Interviewer: The target is Carrier domain-containing protein: MVRISYLIVKELCMAKTKAQITEVVAEVLAEIQASSGREPVAITGQTCPIGDLPDFDSLNGVEATVELADRLGVEIPGVNVFVNEKGTKALRVSEITDNICSGLPTQGS

The starting minibinder is: NSSSLSSREKEIEIQALMQIFLRTMKENDLDPEEGKELIDGMKEYLRSSGDYTEEELEEFKKNFEEVFERYLRRRQ

Predicted starting complex, target first:
């Protein structure tokens, strides 16, 4: 037990963090859609919010990015986490989660 | 009429303004009237560039006010 690899512990911590991030992403998206008068749509890791969610546009993506940074207590690089860096391709929730997680600072005491 | 900015370049600028708007609201704890004044100021900033039509400027204001209303509800 004491010799459990640092990589294994890090992988387990990252998996739990991704589940938490995905849940927060889904909550923020659902709140924007509900407050805009839209019916709930099931959100999975395969969902591309820009394109798959009714009327969810790039400005909603910026709004959601700011809200995610606030709720997660992290800085998210870039203006809109829902598109690629060039702004030419909508990302899946799983990709958005991966990008947010990879940008997290090292968890130290 | 014609603009020196492509639709994509306009979208990028508008997204940057949205981020600035929301950060400014949070950092300065602006009340609803101050937020509306900021939106109008950003609209005049865009108008002064000469790159946006009046229709685009009104769409900008409408979209920002919708986001601002959601922001205020979250804070309450």

All structures and binding changes here are computed predictions, unconfirmed by measurement.

Is the binder worse after R8K+Q19S+K26Y?

Designer: Yes, it is predicted to bind far worse. In the starting binder, Arg8 hydrogen-bonds to the backbone of target Lys86, Gln19 rests against target Val79, and Lys26 forms a salt bridge with target Asp70. The variant has no reliable bound structure, so I can't say which mutation matters most.

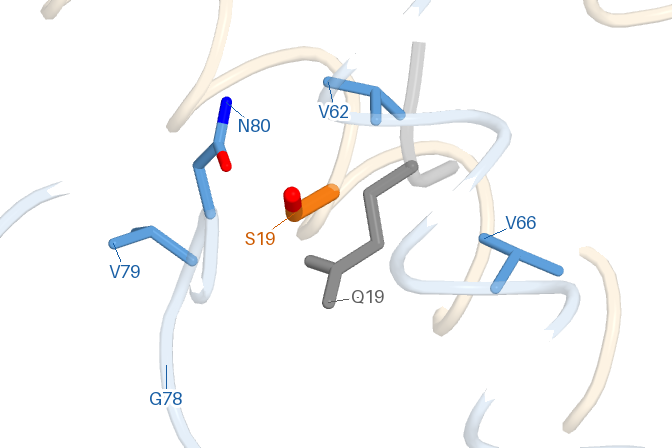
Q19S near target Val62, Val66 and Val79, with the old side chain gray, the new one orange and target residues blue. The close-ups each come from a single predicted structure, whose polar contacts are dashed; a bond that most other predictions lack is treated as absent in the text.

Interviewer: Choose one label for M18V+F64N: beneficial, detrimental, or neutral.

Designer: Strongly detrimental, by prediction. Binder Met18 lies against target Leu59 and Val62, while binder Phe64 only grazes that leucine. The variant's placement is uncertain. Valine may be too short for this hydrophobic patch, and losing phenylalanine could loosen the binder's own core.

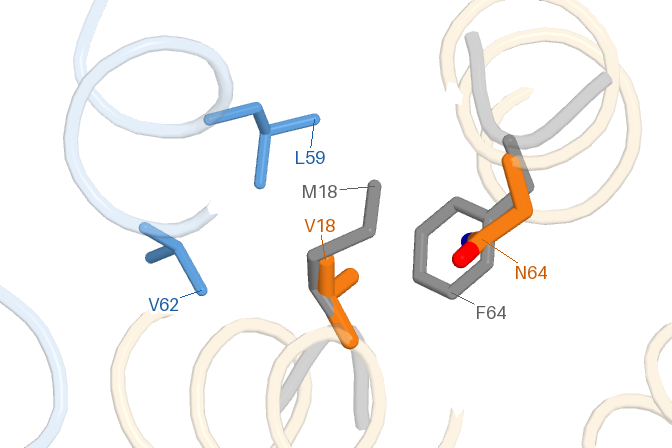
M18V+F64N beside target Leu59 and Val62.

Interviewer: What's the binding outcome of M18P+L22Y?

Designer: A large predicted reduction. Along with Met18, this replaces binder Leu22, which sits against target Glu63 and Val66, and no convincing complex emerges. Proline probably disrupts the binder's first helix, and tyrosine may crowd the interface.

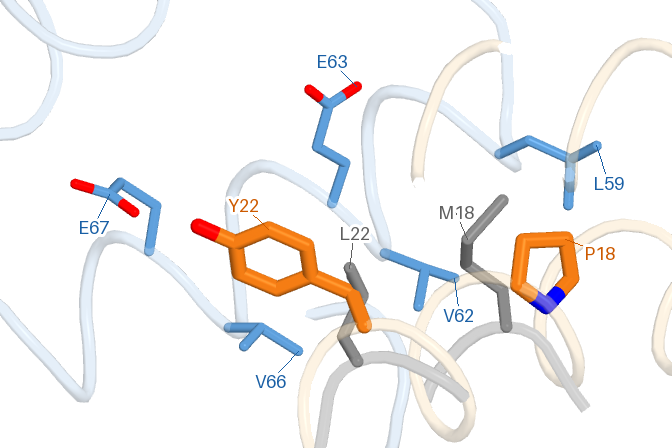
M18P+L22Y laid onto the earlier design's pose, near target Leu59, Val62, Glu63 and Val66.

Interviewer: Suppose someone swaps in Q15E+L22I+V67A. Is that an upgrade?

Designer: No, a predicted downgrade. Binder Gln15 touches target Ser58 and Val62 and hydrogen-bonds to target Asn80, while binder Leu22 and Val67 both meet target Glu63. The new contacts can't be assigned with confidence. The added charge, the altered branching or the smaller alanine could each be responsible.

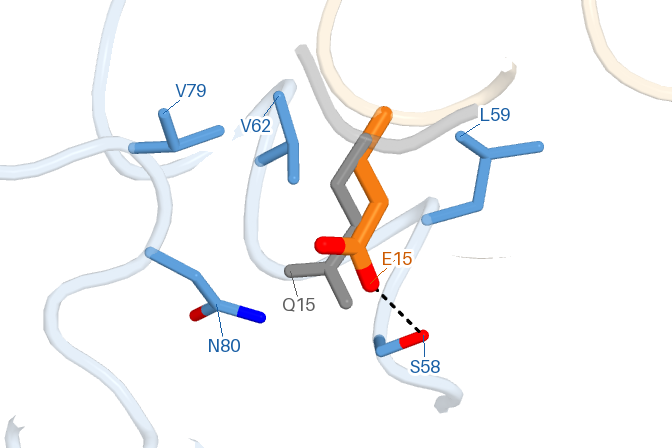
Q15E near target Ser58, Val62 and Asn80.

Interviewer: Does binding rise after I14N+Q19K?

Designer: No, it is expected to fall. Binder Ile14 nestles against target Leu59, which asparagine hardly reaches. Binder Lys19 keeps the contact with target Val79 and adds a hydrogen bond to the backbone of target Gly78. The lost hydrophobic packing may outweigh that gain.

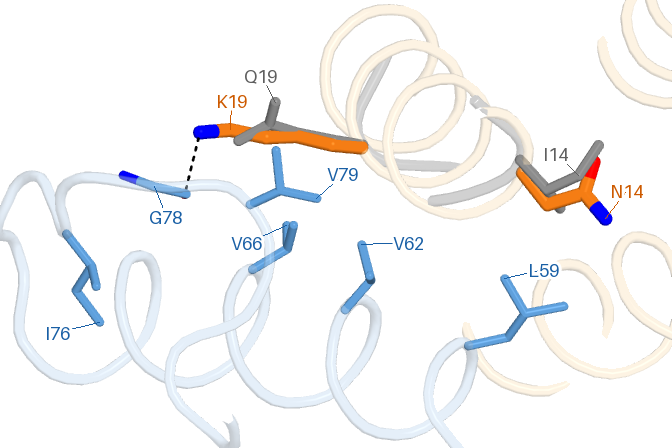
I14N+Q19K with target Leu59, Gly78 and Val79.

Interviewer: Is the binder worse after M18L+Q19Y than the parent sequence, still the starting design?

Designer: No, it is predicted to bind far better. Binder Leu18 keeps methionine's contacts with target Leu59 and Val62. Binder Tyr19 retains target Val79 and also reaches Val66, while binder Arg23 gains a salt bridge with target Glu75. The aromatic ring plausibly covers more hydrophobic surface, though neither mutation appears alone. Both enter the parent sequence.

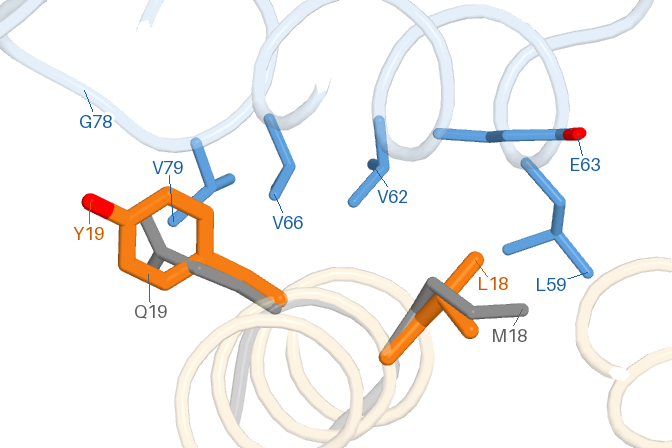
M18L+Q19Y with target Leu59, Val62, Val66 and Val79.

Interviewer: Is M25A+F60Y+N63Q beneficial, detrimental, or neutral?

Designer: Beneficial in the prediction, so all three carry forward. Binder positions 25 and 60 make no lasting target contact before or after, and Gln63 leans on target Leu59 just as asparagine does. These contacts don't explain the gain.

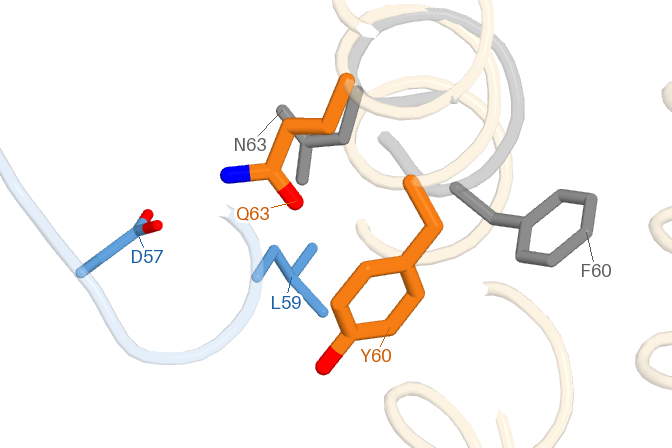
N63Q and F60Y, shown with target Asp57 and Leu59.

Interviewer: What does R8L+E11D do to binding?

Designer: It brings a predicted improvement, and both mutations join the parent sequence. Binder Arg8 hydrogen-bonds to the backbone of target Lys86 and touches Thr88, whereas leucine only brushes target Gly87 and Thr88. Neither acid at binder position 11 holds a steady contact here. The gain is unexplained, but the arginine's hydrogen bond appears dispensable.

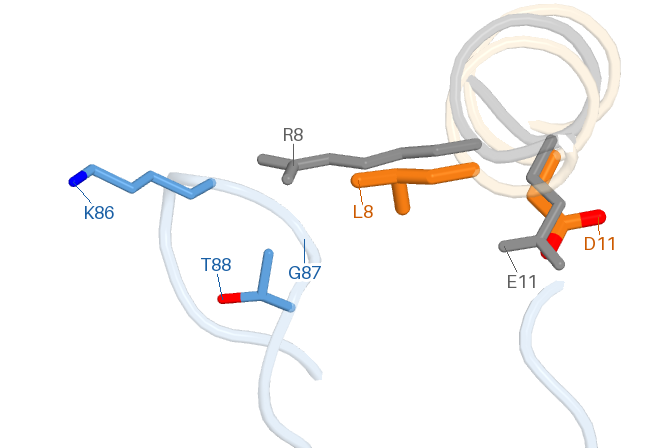
R8L+E11D, shown with target Lys86, Gly87 and Thr88.

Interviewer: Would swapping in Q15D+R70H be an upgrade?

Designer: No, a steep downgrade in predicted binding. Binder Asp15 keeps glutamine's partners, now hydrogen-bonding to target Ser58 as well as Asn80. Binder Arg70 touches target Ser35, hydrogen-bonds to Ser36 and forms a salt bridge with Glu63. Histidine merely touches target Ser36 and hydrogen-bonds to Glu63. Losing a positive charge while adding a negative one probably suits this acidic surface poorly.

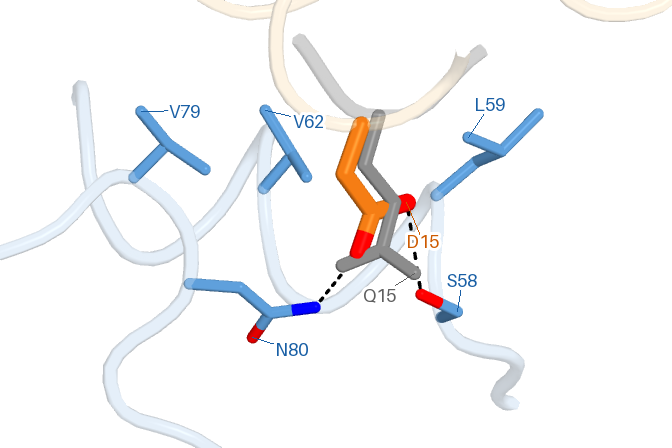
Q15D with target Ser58, Val62 and Asn80.

Interviewer: Determine whether binding rises after I14M+V67H.

Designer: No, computed binding falls sharply. Binder Met14 loses most of isoleucine's contact with target Leu59. Binder His67 keeps valine's partner, target Glu63, adds a hydrogen bond to it, and reaches target Leu59 and Asn60. Extra contacts need not help: burying a larger polar ring may cost more than it returns.

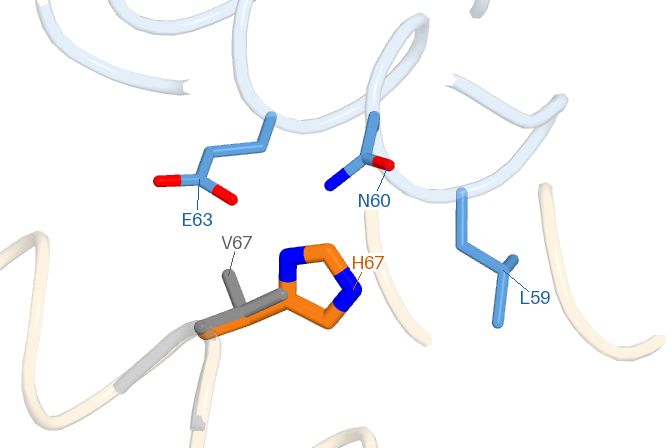
V67H with target Leu59, Asn60 and Glu63.

Interviewer: Is Q15T+Q63W+R75K a worse binder than the parent sequence?

Designer: Yes, much worse, as modelled. In the parent sequence, binder Gln15 hydrogen-bonds to target Asn80, binder Gln63 now does so to target Asp57, and binder Arg75 pairs with target Glu67 and Asp70. The variant yields no trustworthy arrangement. Threonine may be too short, tryptophan too bulky, or lysine less able to span neighboring acids.

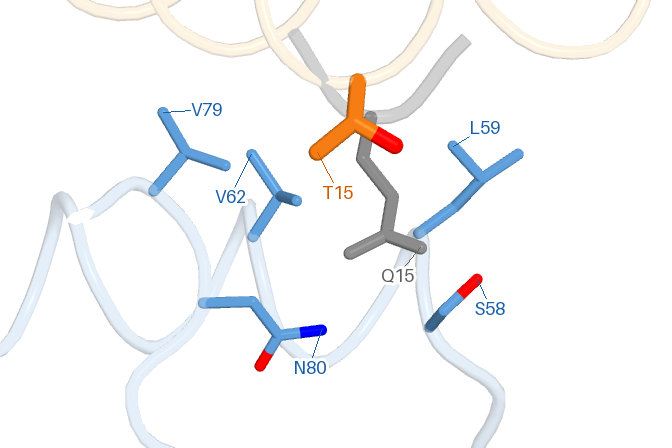
Q15T near target Ser58, Val62 and Asn80.

Interviewer: Which label fits L18A+L22K+R23E: beneficial, detrimental, or neutral?

Designer: Detrimental, by a wide predicted margin. The binder's Leu18 and Leu22 cover target Leu59, Val62, Glu63 and Val66, and its Arg23 pairs with target Glu75. Where the variant would sit is unclear. I suspect the mutations strip away central hydrophobic packing, and the new glutamate may add repulsion.

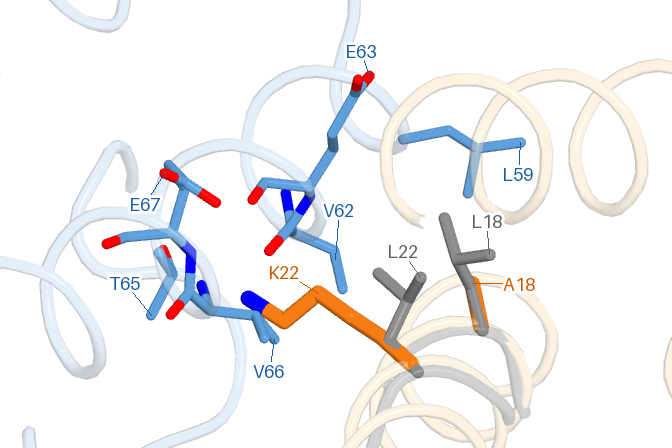
L18A and L22K laid onto the earlier design's pose, near target Leu59, Val62, Glu63 and Val66.

Interviewer: What's the binding outcome of R23A+K26S+R75Y?

Designer: A large computed reduction. Binder Arg23, Lys26 and Arg75 between them form salt bridges with target Glu75, Asp70 and Glu67, and none of the replacements keeps a stable contact. Removing so much charge pairing at once is the likely cause.

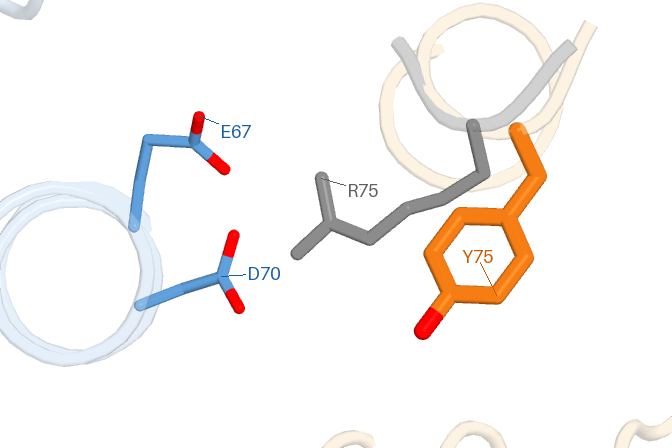
R75Y with target Glu67 and Asp70.

Interviewer: Suppose E13L+R23V goes in. Is that an upgrade?

Designer: No, the prediction is more of a wash, and the parent sequence stays. Binder position 13 has no regular target partner either way, and Val23 gives up the salt bridge to target Glu75. That bridge seems optional unless Leu13 compensates, which points toward binder positions 26 and 75 for the previous loss.

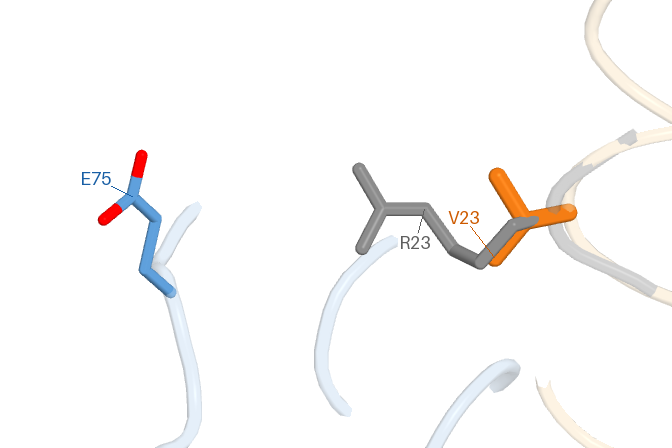
R23V with target Glu75.

Interviewer: Does binding rise with I14H+R23K?

Designer: No, it is predicted to fall a long way. Binder His14 scarcely meets target Leu59, isoleucine's partner, and binder Lys23 loses the bridge to target Glu75, only skimming Val66. Since the previous variant tolerates losing that bridge, position 14 is the likelier cause.

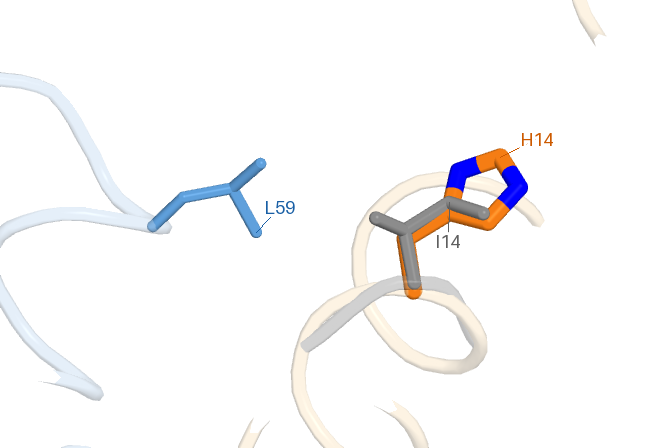
I14H beside target Leu59.

Interviewer: Is the binder worse after I12F+R70I?

Designer: Yes, it is expected to bind far worse. Binder position 12 loses only a faint contact with target Lys86. Binder Ile70 lies against target Ile32, Ser36 and Glu63 but cannot supply arginine's hydrogen bond or salt bridge. Binder Ile14 and Gln15 also lose their packing against target Leu59 and Ser58, respectively. Hydrophobic contact seems a poor substitute for the arginine's polar interactions.

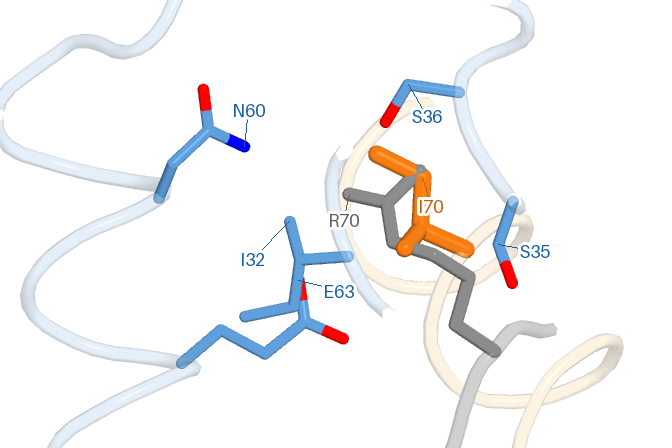
R70I with target Ile32, Ser35, Ser36 and Glu63.

Interviewer: Which design is best overall?

Designer: The one carrying R8L+E11D+M18L+Q19Y+M25A+F60Y+N63Q, with a confidently modelled interface and far better predicted binding than the start: NSSSLSSLEKDIEIQALLYIFLRTAKENDLDPEEGKELIDGMKEYLRSSGDYTEEELEEYKKQFEEVFERYLRRRQ

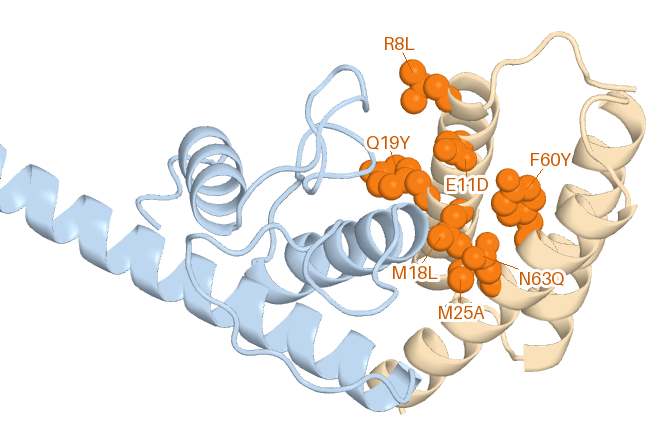
The final complex, with the target pale blue, the binder pale orange and side chains that differ from the start as orange spheres.

Interviewer: What does this target want from a binder?

Designer: The predictions favor a hydrophobic center bordered by polar and positive side chains, though mutations come in groups, so individual roles are inferred. On the binder's first helix, Ile14, Leu18, Leu22 and aromatic Tyr19 cover target Leu59, Val62, Val66 and Val79. Neutral glutamines at binder positions 15 and 63 hydrogen-bond to target Asn80 and Asp57, and compact binder Val67 fits against target Glu63. Binder Lys26, Arg70, Arg74 and Arg75 meet the target's acidic row of Glu63, Glu67 and Asp70. Arginine looks optional at binder positions 8 and 23.

The predictions disfavor replacing the binder's Ile14 or Gln15, putting small residues or proline at 18, putting bulk or charge at 22, and removing the positive charges that face the acidic row.